Designing a minibinder against a Zn-ribbon domain-containing OB-fold protein

The target is a Zn-ribbon domain-containing OB-fold protein from an Actinomycetes bacterium.

Target sequence: MDPAAREFYRRLAEDGSLATTRCETCRRTSFPPRVRCPGCGAPQEWVELPRRGRLHAFTTQETAARFRAPAVLALTELGEAVLPGIVNAPYESLAIGQEVHVELRREPETGLTLLGFEPA

Starting binder sequence: QSFIERVEKAIKELEETGELTEEVLKIFYLASARVFYGVLLGLPLKIADELGKGMKISKKSSPKNVIEIAKYFLKNLKDYELENQ

Co-folded model of the target and the binder:
Amino acid sequence: MDPAAREFYRRLAEDGSLATTRCETCRRTSFPPRVRCPGCGAPQEWVELPRRGRLHAFTTQETAARFRAPAVLALTELGEAVLPGIVNAPYESLAIGQEVHVELRREPETGLTLLGFEPA
Amino acid sequence: QSFIERVEKAIKELEETGELTEEVLKIFYLASARVFYGVLLGLPLKIADELGKGMKISKKSSPKNVIEIAKYFLKNLKDYELENQ
């Protein structure tokens, strides 16, 4: 497993911390977390993300064996970063720009924690 | 033709036609599986592809939203590929 991915999920599981990486040089915060800045290659620091944000885009899936169908796959703006995850709400009830909060979900087949979102 | 190039082509076709064809949707769900399981969870890409089998985007989805999400996935896949070379 990639070291940054391992640390991200360790922080979630052990500390209840939702964090990503920010470049020490160019100060850009991005997701997913990386050991080195994708833009300039400099070292990065871990920074906390807010647990509330707004839906940026979303789609619905008819069949999603790993996400339990039907499921809503979304991009959510959390501070300076955009994160993907599954929204626990009917597709028809959602709107772009709607406030949501982070709700972690266990993926049944792998046992891994996945990012989820719920309406505010 | 690389997977990245296939995703790029699918996005361009969707932008030009506005149609969520079966072929475009297949590329989209493979990209989503690679991002969710490969990039974010660190699983090998062939495992990510297996876990993504059976994903199917609904025709109710907006082409605009699919394009936005596909572009996000494309960026993640490009960054991931560069980092692992």

Every structure and outcome here is a computer prediction, not a laboratory measurement.

Trial 1. Problem: What does alanine do in place of Val39, in the binder's second helix? Solution: Predicted affinity is much lower. Valine only grazes the target's Pro32 and Arg34, and alanine makes no lasting contact. The binder shifts, gaining a hydrogen bond to the target's Tyr9 but losing contacts with its Leu73 and Arg66. Valine's bulk may help seat the helix.

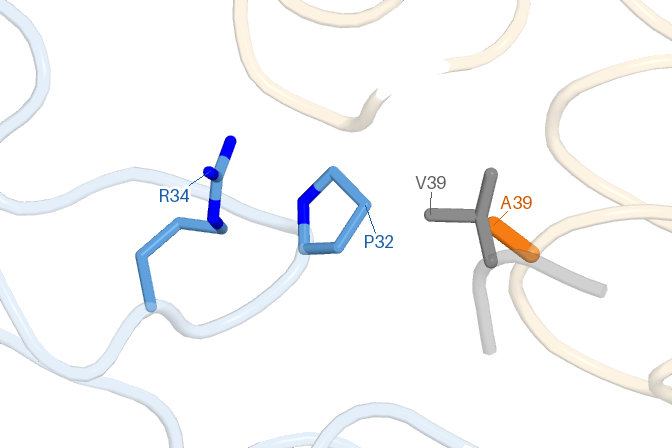
Alanine in place of Val39 near Pro32 and Arg34, with the old side chain gray, the new one orange and target residues blue. These views use one predicted model apiece and draw its polar contacts as dashes; the description keeps to bonds found in a majority of the models.

Trial 2. Problem: What about serine in place of Tyr72, in the binder's fourth helix? Solution: The variant is predicted to bind far worse, and cannot be placed reliably on the target. Tyrosine lies against the target's Leu75, Val82 and Pro84 and hydrogen-bonds to the Val82 backbone. Serine keeps a hydroxyl but probably lacks the reach and nonpolar surface for either job.

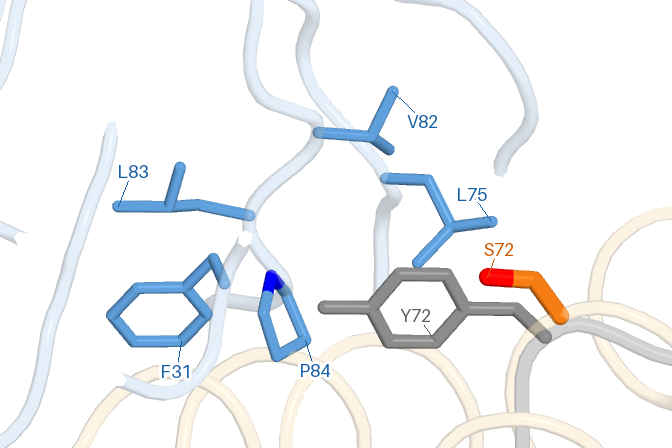
Serine in place of Tyr72, laid onto the earlier pose, near target Phe31, Leu75, Val82 and Pro84.

Trial 3. Problem: How does leucine fare in place of Ser61, in a binder loop? Solution: It is predicted to weaken binding. Serine touches the target's Thr59 and hydrogen-bonds to the backbone of its Thr60, whereas leucine only rests against Thr60. Binder Ser58 also loses its backbone bond to Thr60, suggesting that a small polar side chain helps hold this loop along the target strand.

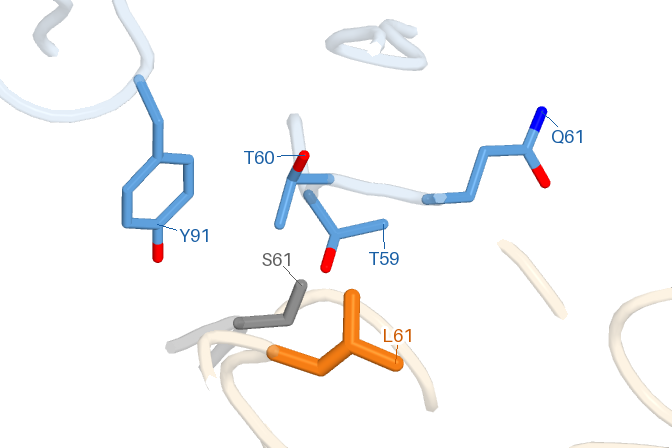
Leucine in place of Ser61, with target Thr59, Thr60, Gln61 and Tyr91.

Trial 4. Problem: What follows from valine in place of Leu41, in the binder's second helix? Solution: Predicted affinity is about the same. Leucine reaches the target's Tyr9, Leu112 and Leu114, while the shorter valine keeps only Leu112. The extra reach apparently contributes little.

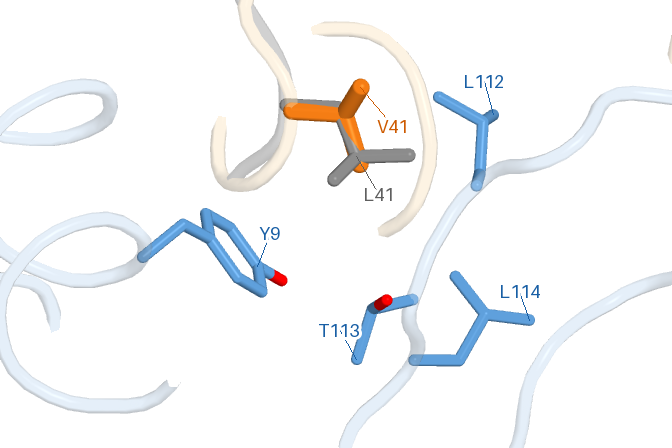
Valine in place of Leu41, with target Tyr9, Leu112 and Leu114.

Trial 5. Problem: Next door in the binder, what does methionine do in place of Leu40? Solution: Predicted binding hardly changes. Methionine keeps leucine's contacts with the target's Phe31 and Pro84 but gives up Pro32, while binder Asn76 gains a hydrogen bond to target Arg34. This nonpolar patch seems to accept either side chain.

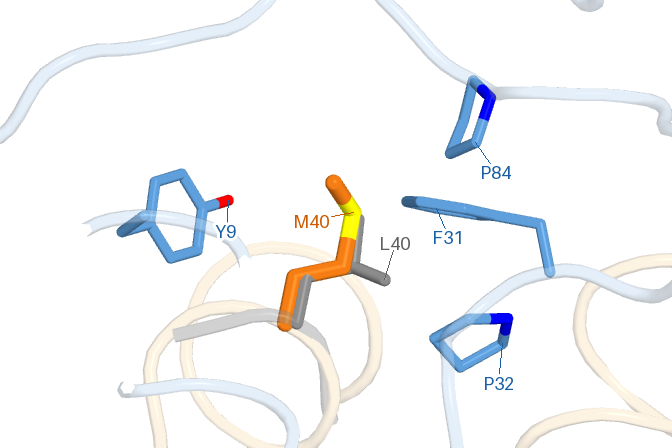
Methionine in place of Leu40, with target Phe31, Pro32 and Pro84.

Trial 6. Problem: How does the binder respond to phenylalanine in place of Ile69, in its fourth helix? Solution: It is predicted to bind worse. The ring keeps isoleucine's contacts with the target's Ala57, Phe58, Thr59 and Leu75, and adds Leu73 and Ala74. However, the binder's second helix loses contacts with target Leu73, Gly85 and Leu114. The added bulk may gain local packing at the expense of the overall fit.

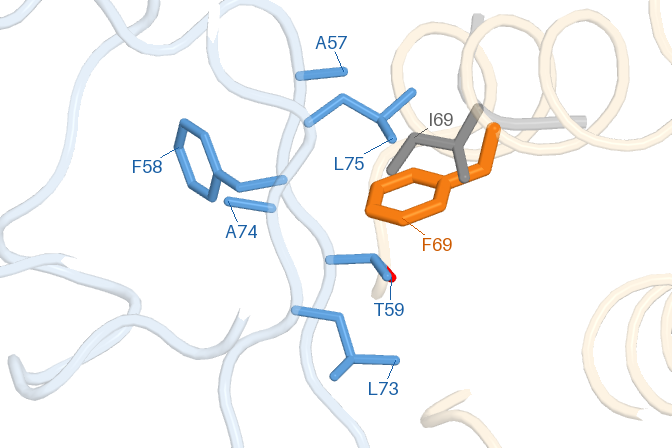
Phenylalanine in place of Ile69, with target Ala57 to Thr59 and Leu73 to Leu75.

Trial 7. Problem: What happens when the binder takes phenylalanine in place of Leu51 (third helix), leucine in place of Lys56 (a loop) and tryptophan in place of Tyr80 (fourth helix)? Solution: Predicted affinity is lower. Position 51 still touches the target's Arg66 but loses its hydrogen bond to it. Position 56 keeps its backbone bond to target Glu62, and position 80 still leans on target Arg34. The lost bond may matter, but no single change can be blamed.

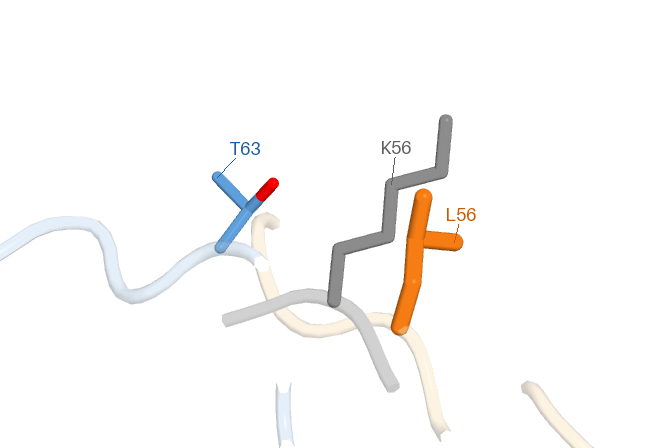
Leucine in place of Lys56, with target Thr63.

Trial 8. Problem: What is the effect of tryptophan in place of Glu68, in the binder's fourth helix? Solution: It is predicted to weaken binding greatly, leaving no trustworthy model of the complex. Glutamate hydrogen-bonds to the target's His56 and touches its Ala57. Tryptophan lacks the carboxylate, and its large ring may crowd this strand.

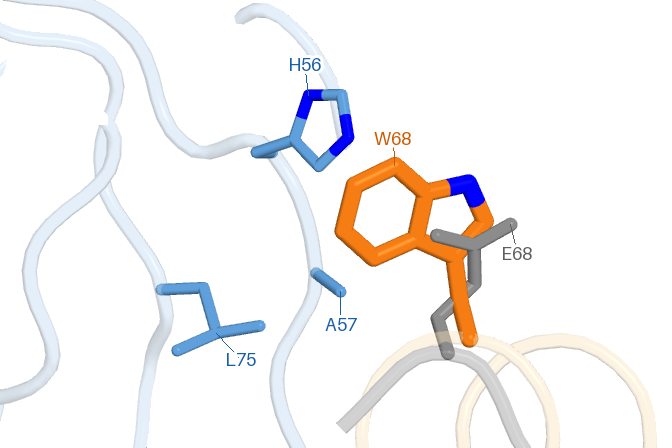
Tryptophan in place of Glu68, with target His56, Ala57 and Leu75.

Trial 9. Problem: Further along that binder helix, what about glutamate in place of Asp79? Solution: The variant is predicted to bind worse. Aspartate only brushes the target's Arg34 and Pro38. Glutamate, with the same charge and a longer reach, settles against Pro38, while the second helix loses contacts with target Leu73, Pro84 and Gly85. The local contacts do not explain the result.

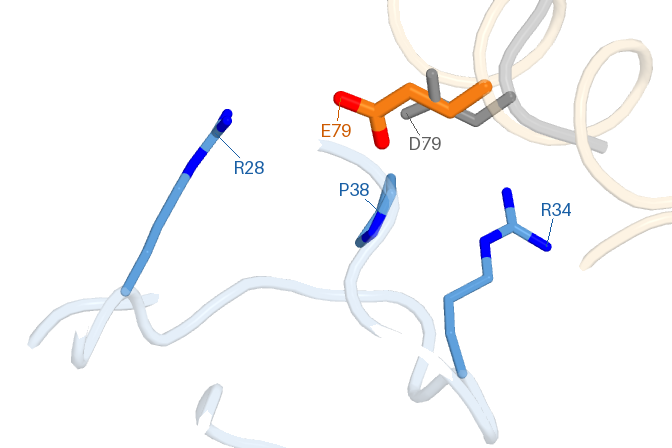
Glutamate in place of Asp79, with target Arg28, Arg34 and Pro38.

Trial 10. Problem: How does the binder fare with tyrosine in place of Phe36 (second helix), valine in place of Ile69 and alanine in place of Phe73 (both fourth helix)? Solution: Predicted affinity falls sharply, and the binder's placement is uncertain. In the parent sequence, still the starting design, these residues cover a largely nonpolar target surface that includes Phe58, Leu73, Leu75 and Pro84. Adding a hydroxyl while shrinking the other side chains could spoil that fit, though the effects cannot be separated.

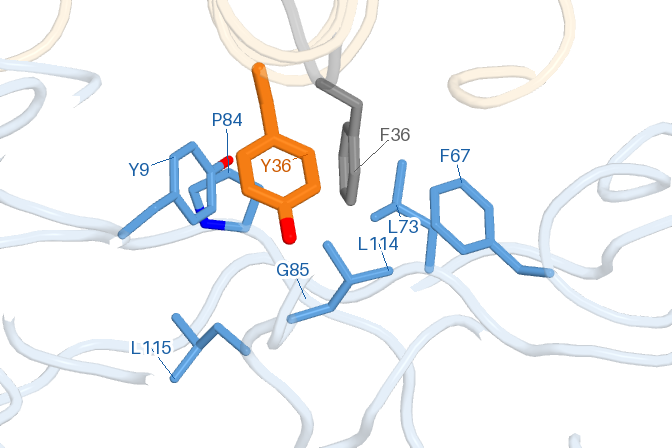
Tyrosine in place of Phe36, with target residues including Leu73, Pro84 and Gly85.

Trial 11. Problem: What comes of glutamate in place of Ser32 and isoleucine in place of Phe36, in the binder's second helix, with isoleucine in place of Met55 in a loop? Solution: The variant is predicted to bind better and becomes the parent sequence. Serine merely skims the target's Leu73, whereas glutamate rests on it and hydrogen-bonds to target Gln61. Ile36 keeps target Pro84 but lets go of Leu73 and Gly85, and Ile55 leaves target Phe67, just grazing Gln61. The new hydrogen bond is a plausible contributor, but this trial credits only the combination.

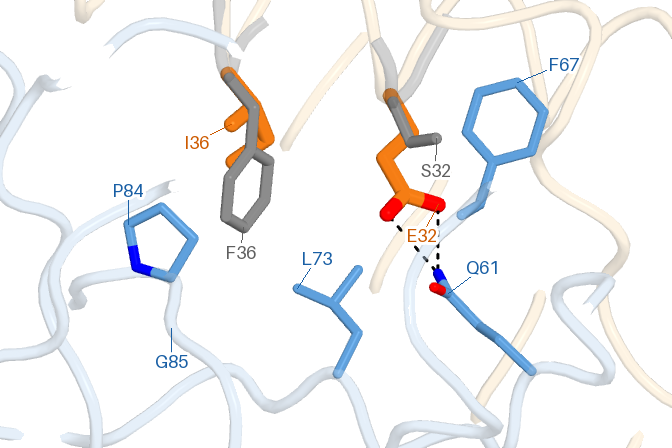
Glutamate in place of Ser32 and isoleucine in place of Phe36, with target Gln61, Leu73, Pro84 and Gly85.

Trial 12. Problem: What if the binder has proline in place of Ser62 (a loop), with arginine in place of Asn65 and isoleucine in place of Asp79 (fourth helix)? Solution: It is predicted to bind much worse, with no dependable bound arrangement. In the parent sequence, Ser62 lightly touches the target's Tyr91, Asp79 meets its Pro38, and Asn65 lies on its Ala57 and Phe58, hydrogen-bonding to the Phe58 backbone. Arginine may be too long for that bond, and proline may constrain the loop, but neither is tested alone.

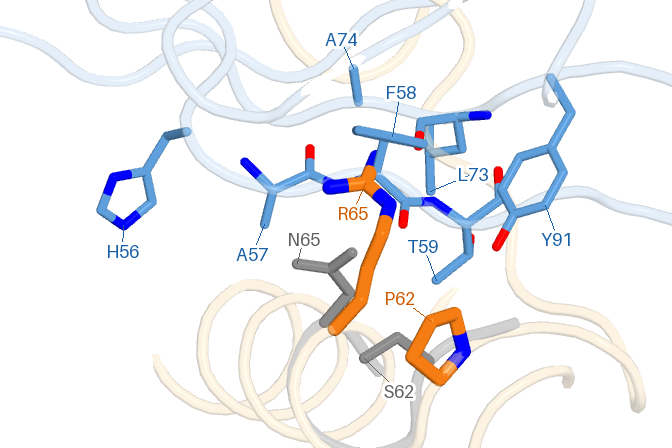
Proline in place of Ser62 and arginine in place of Asn65, laid onto the earlier pose, near target Ala57, Phe58 and Tyr91.

Trial 13. Problem: What does valine do in place of the binder's loop residue Ser61? Solution: Predicted affinity is lower. Valine touches the target's Thr59, Thr60 and Tyr91 but cannot make serine's hydrogen bond to the Thr60 backbone. Binder Ser58 and Lys60 also lose their backbone bonds to the target. As with leucine, nonpolar contact seems a poor substitute for the hydroxyl.

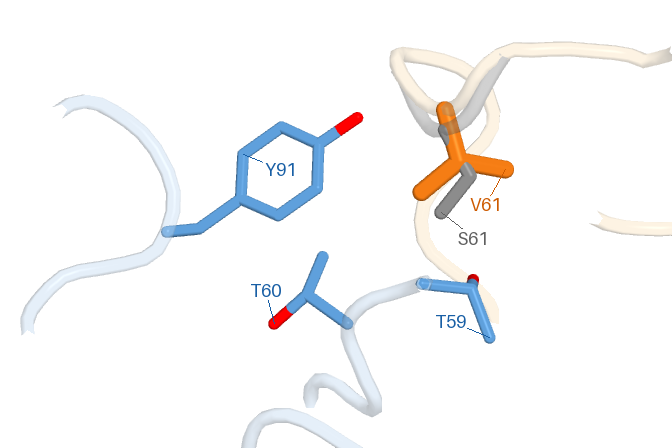
Valine in place of Ser61, with target Thr59, Thr60 and Tyr91.

Trial 14. Problem: How does methionine fare in place of Glu32, in the binder's second helix? Solution: It is predicted to weaken binding. Methionine still rests on the target's Leu73, but the hydrogen bond to its Gln61 disappears, and binder Ile36 leaves target Pro84. Since the side chains are similar in length, glutamate's polar tip is probably what matters.

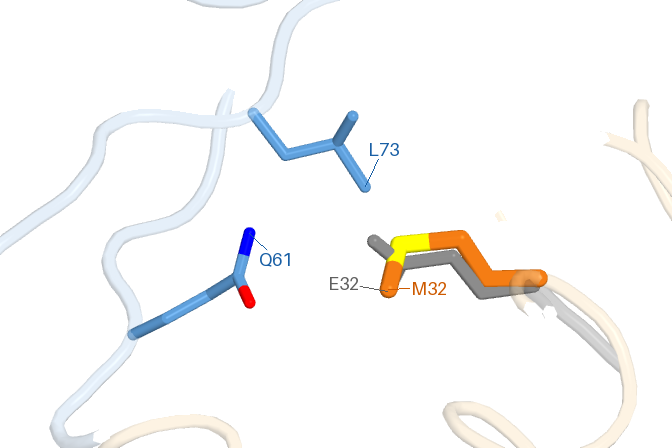
Methionine in place of Glu32, with target Gln61 and Leu73.

Trial 15. Problem: What about threonine in place of Tyr80, in the binder's fourth helix? Solution: It is predicted to strengthen binding and joins the parent sequence. Tyrosine leans on the target's Arg34, whereas threonine hydrogen-bonds to it. Binder Asn76 also gains a bond to Arg34, and binder Tyr37 to target Glu107, although Ile36 leaves target Pro84. Arg34 appears to prefer a small polar partner to a large ring.

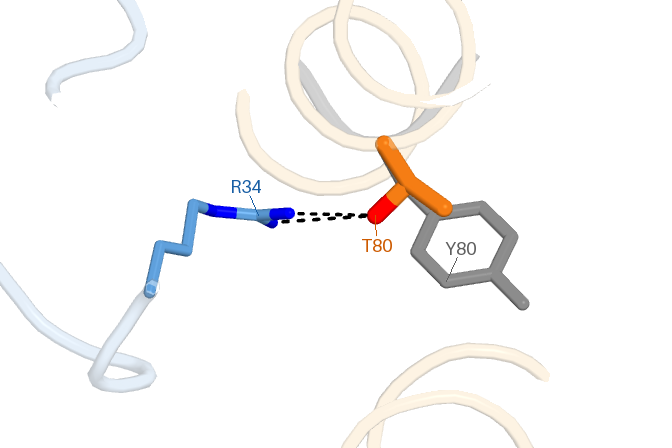
Threonine in place of Tyr80, with target Arg34.

Trial 16. Problem: What is the effect of tyrosine in place of the binder's loop residue Lys56? Solution: Predicted affinity is essentially unchanged. Tyrosine keeps the packing and backbone bond with the target's Glu62, losing only the backbone bond to its Thr63. Leucine also kept the Glu62 bond, so this position probably works mainly through its backbone.

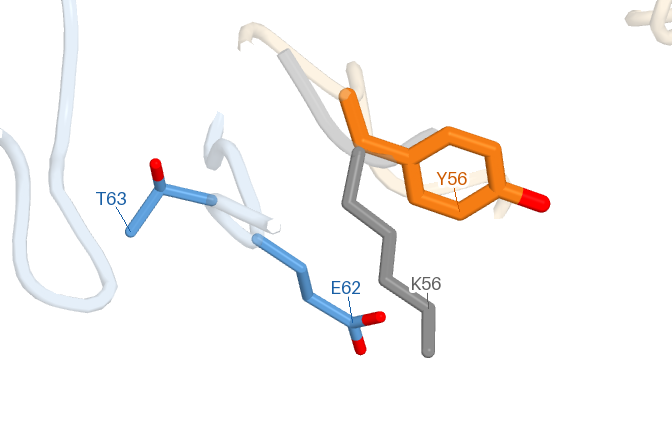
Tyrosine in place of Lys56, with target Glu62 and Thr63.

Trial 17. Problem: In the same binder loop, what does threonine do in place of Gly54? Solution: The variant is predicted to bind about as well as the parent sequence. Glycine hovers near the target's Thr63, Ala64 and Ala65, and threonine makes similarly faint contact with Thr63 and Ala65. There seems to be room for a side chain, but little for it to grip.

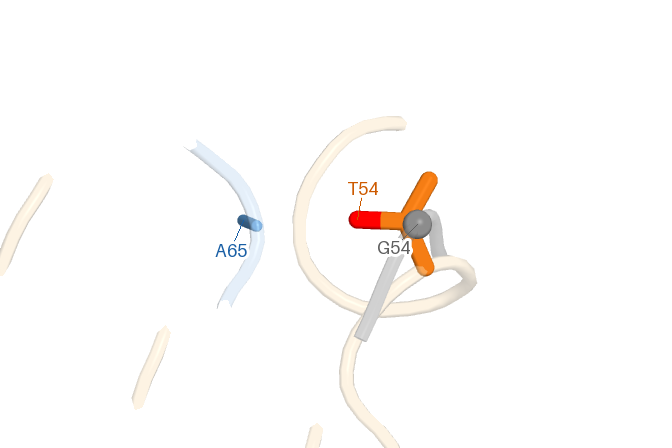
Threonine in place of Gly54, with target Ala65.

Trial 18. Problem: What follows from asparagine in place of Tyr29, in the binder's second helix? Solution: Predicted affinity is higher, and the change is carried forward. Tyrosine rests on the target's Gln61, while asparagine has no persistent target contact. Binder Glu32 now also hydrogen-bonds to target Thr59, and binder Val35 meets target Leu73, though some packing on target His56, Ala57 and Thr60 is lost. Removing the ring may let the helix settle more favorably.

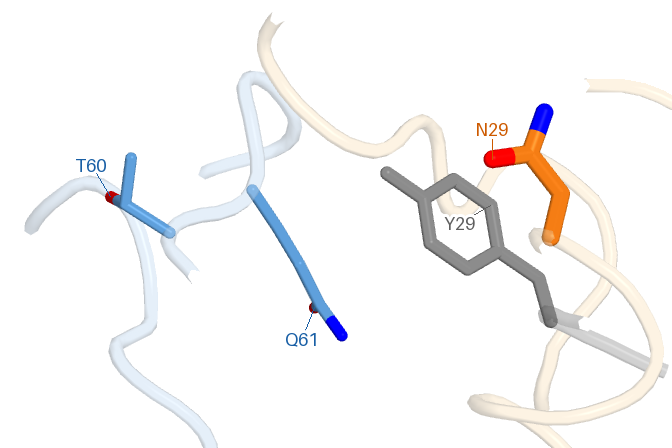
Asparagine in place of Tyr29, with target Thr60 and Gln61.

Trial 19. Problem: How does valine fare in place of Asn65, in the binder's fourth helix? Solution: The variant is predicted to bind far worse. Valine still touches the target's Ala57 and Phe58 but cannot make the hydrogen bond to the Phe58 backbone. Binder Glu32 also loses target Thr59, and Val35 loses target Leu73. Asparagine's amide probably anchors the helix to this strand.

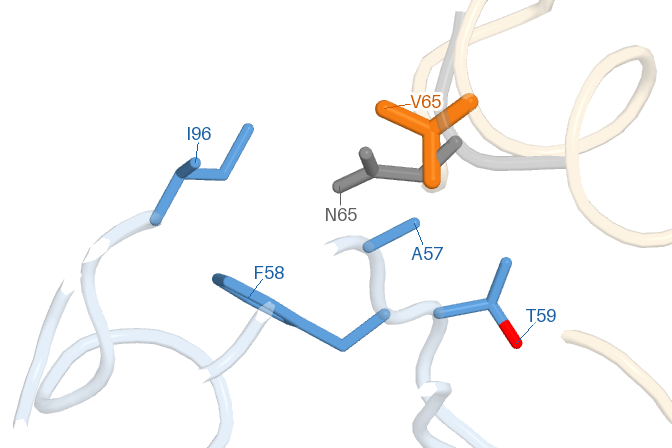
Valine in place of Asn65, with target Ala57, Phe58 and Thr59.

The best design overall comes from trial 18 and is predicted to bind far better than the start, with a confidently modelled interface. It carries Asn29, Glu32, Ile36, Ile55 and Thr80.

Final binder sequence: QSFIERVEKAIKELEETGELTEEVLKIFNLAEARVIYGVLLGLPLKIADELGKGIKISKKSSPKNVIEIAKYFLKNLKDTELENQ

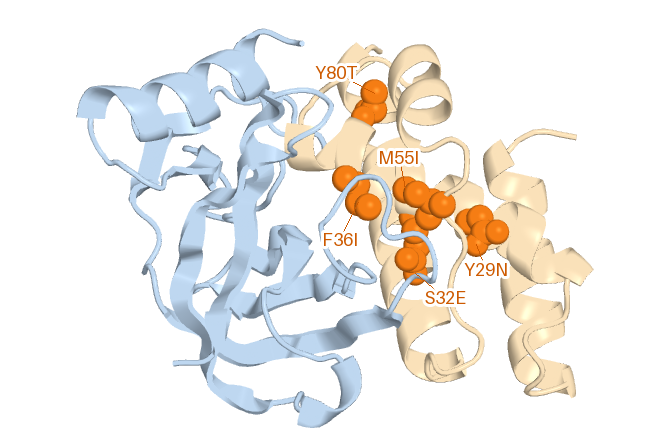
The final complex, with the target pale blue, the binder pale orange and side chains that differ from the start as orange spheres.

What does this target want from a binder? The predictions favor nonpolar cover for its Phe31, Pro32, Leu73, Leu75, Val82 and Pro84. The binder supplies this with Tyr72, a medium-sized Ile69 and aliphatic residues at 35, 36, 39 and 40. Along the target's His56 to Glu62, they favor well-placed hydrogen bonds from the binder: glutamates at 32 and 68, serine at 61, asparagine at 65 and the backbone at 56 and 58. Binder Lys60 adds a salt bridge to target Glu92, while target Arg34 pairs with binder Asn76, Thr80 and Glu83.

Binder positions 40, 41, 54 and 56 tolerate some variation. The predictions argue against nonpolar replacements at 32, 61 and 65, large rings at 29, 68, 69 and 80, shrinking Val39 or Tyr72, and lengthening Asp79.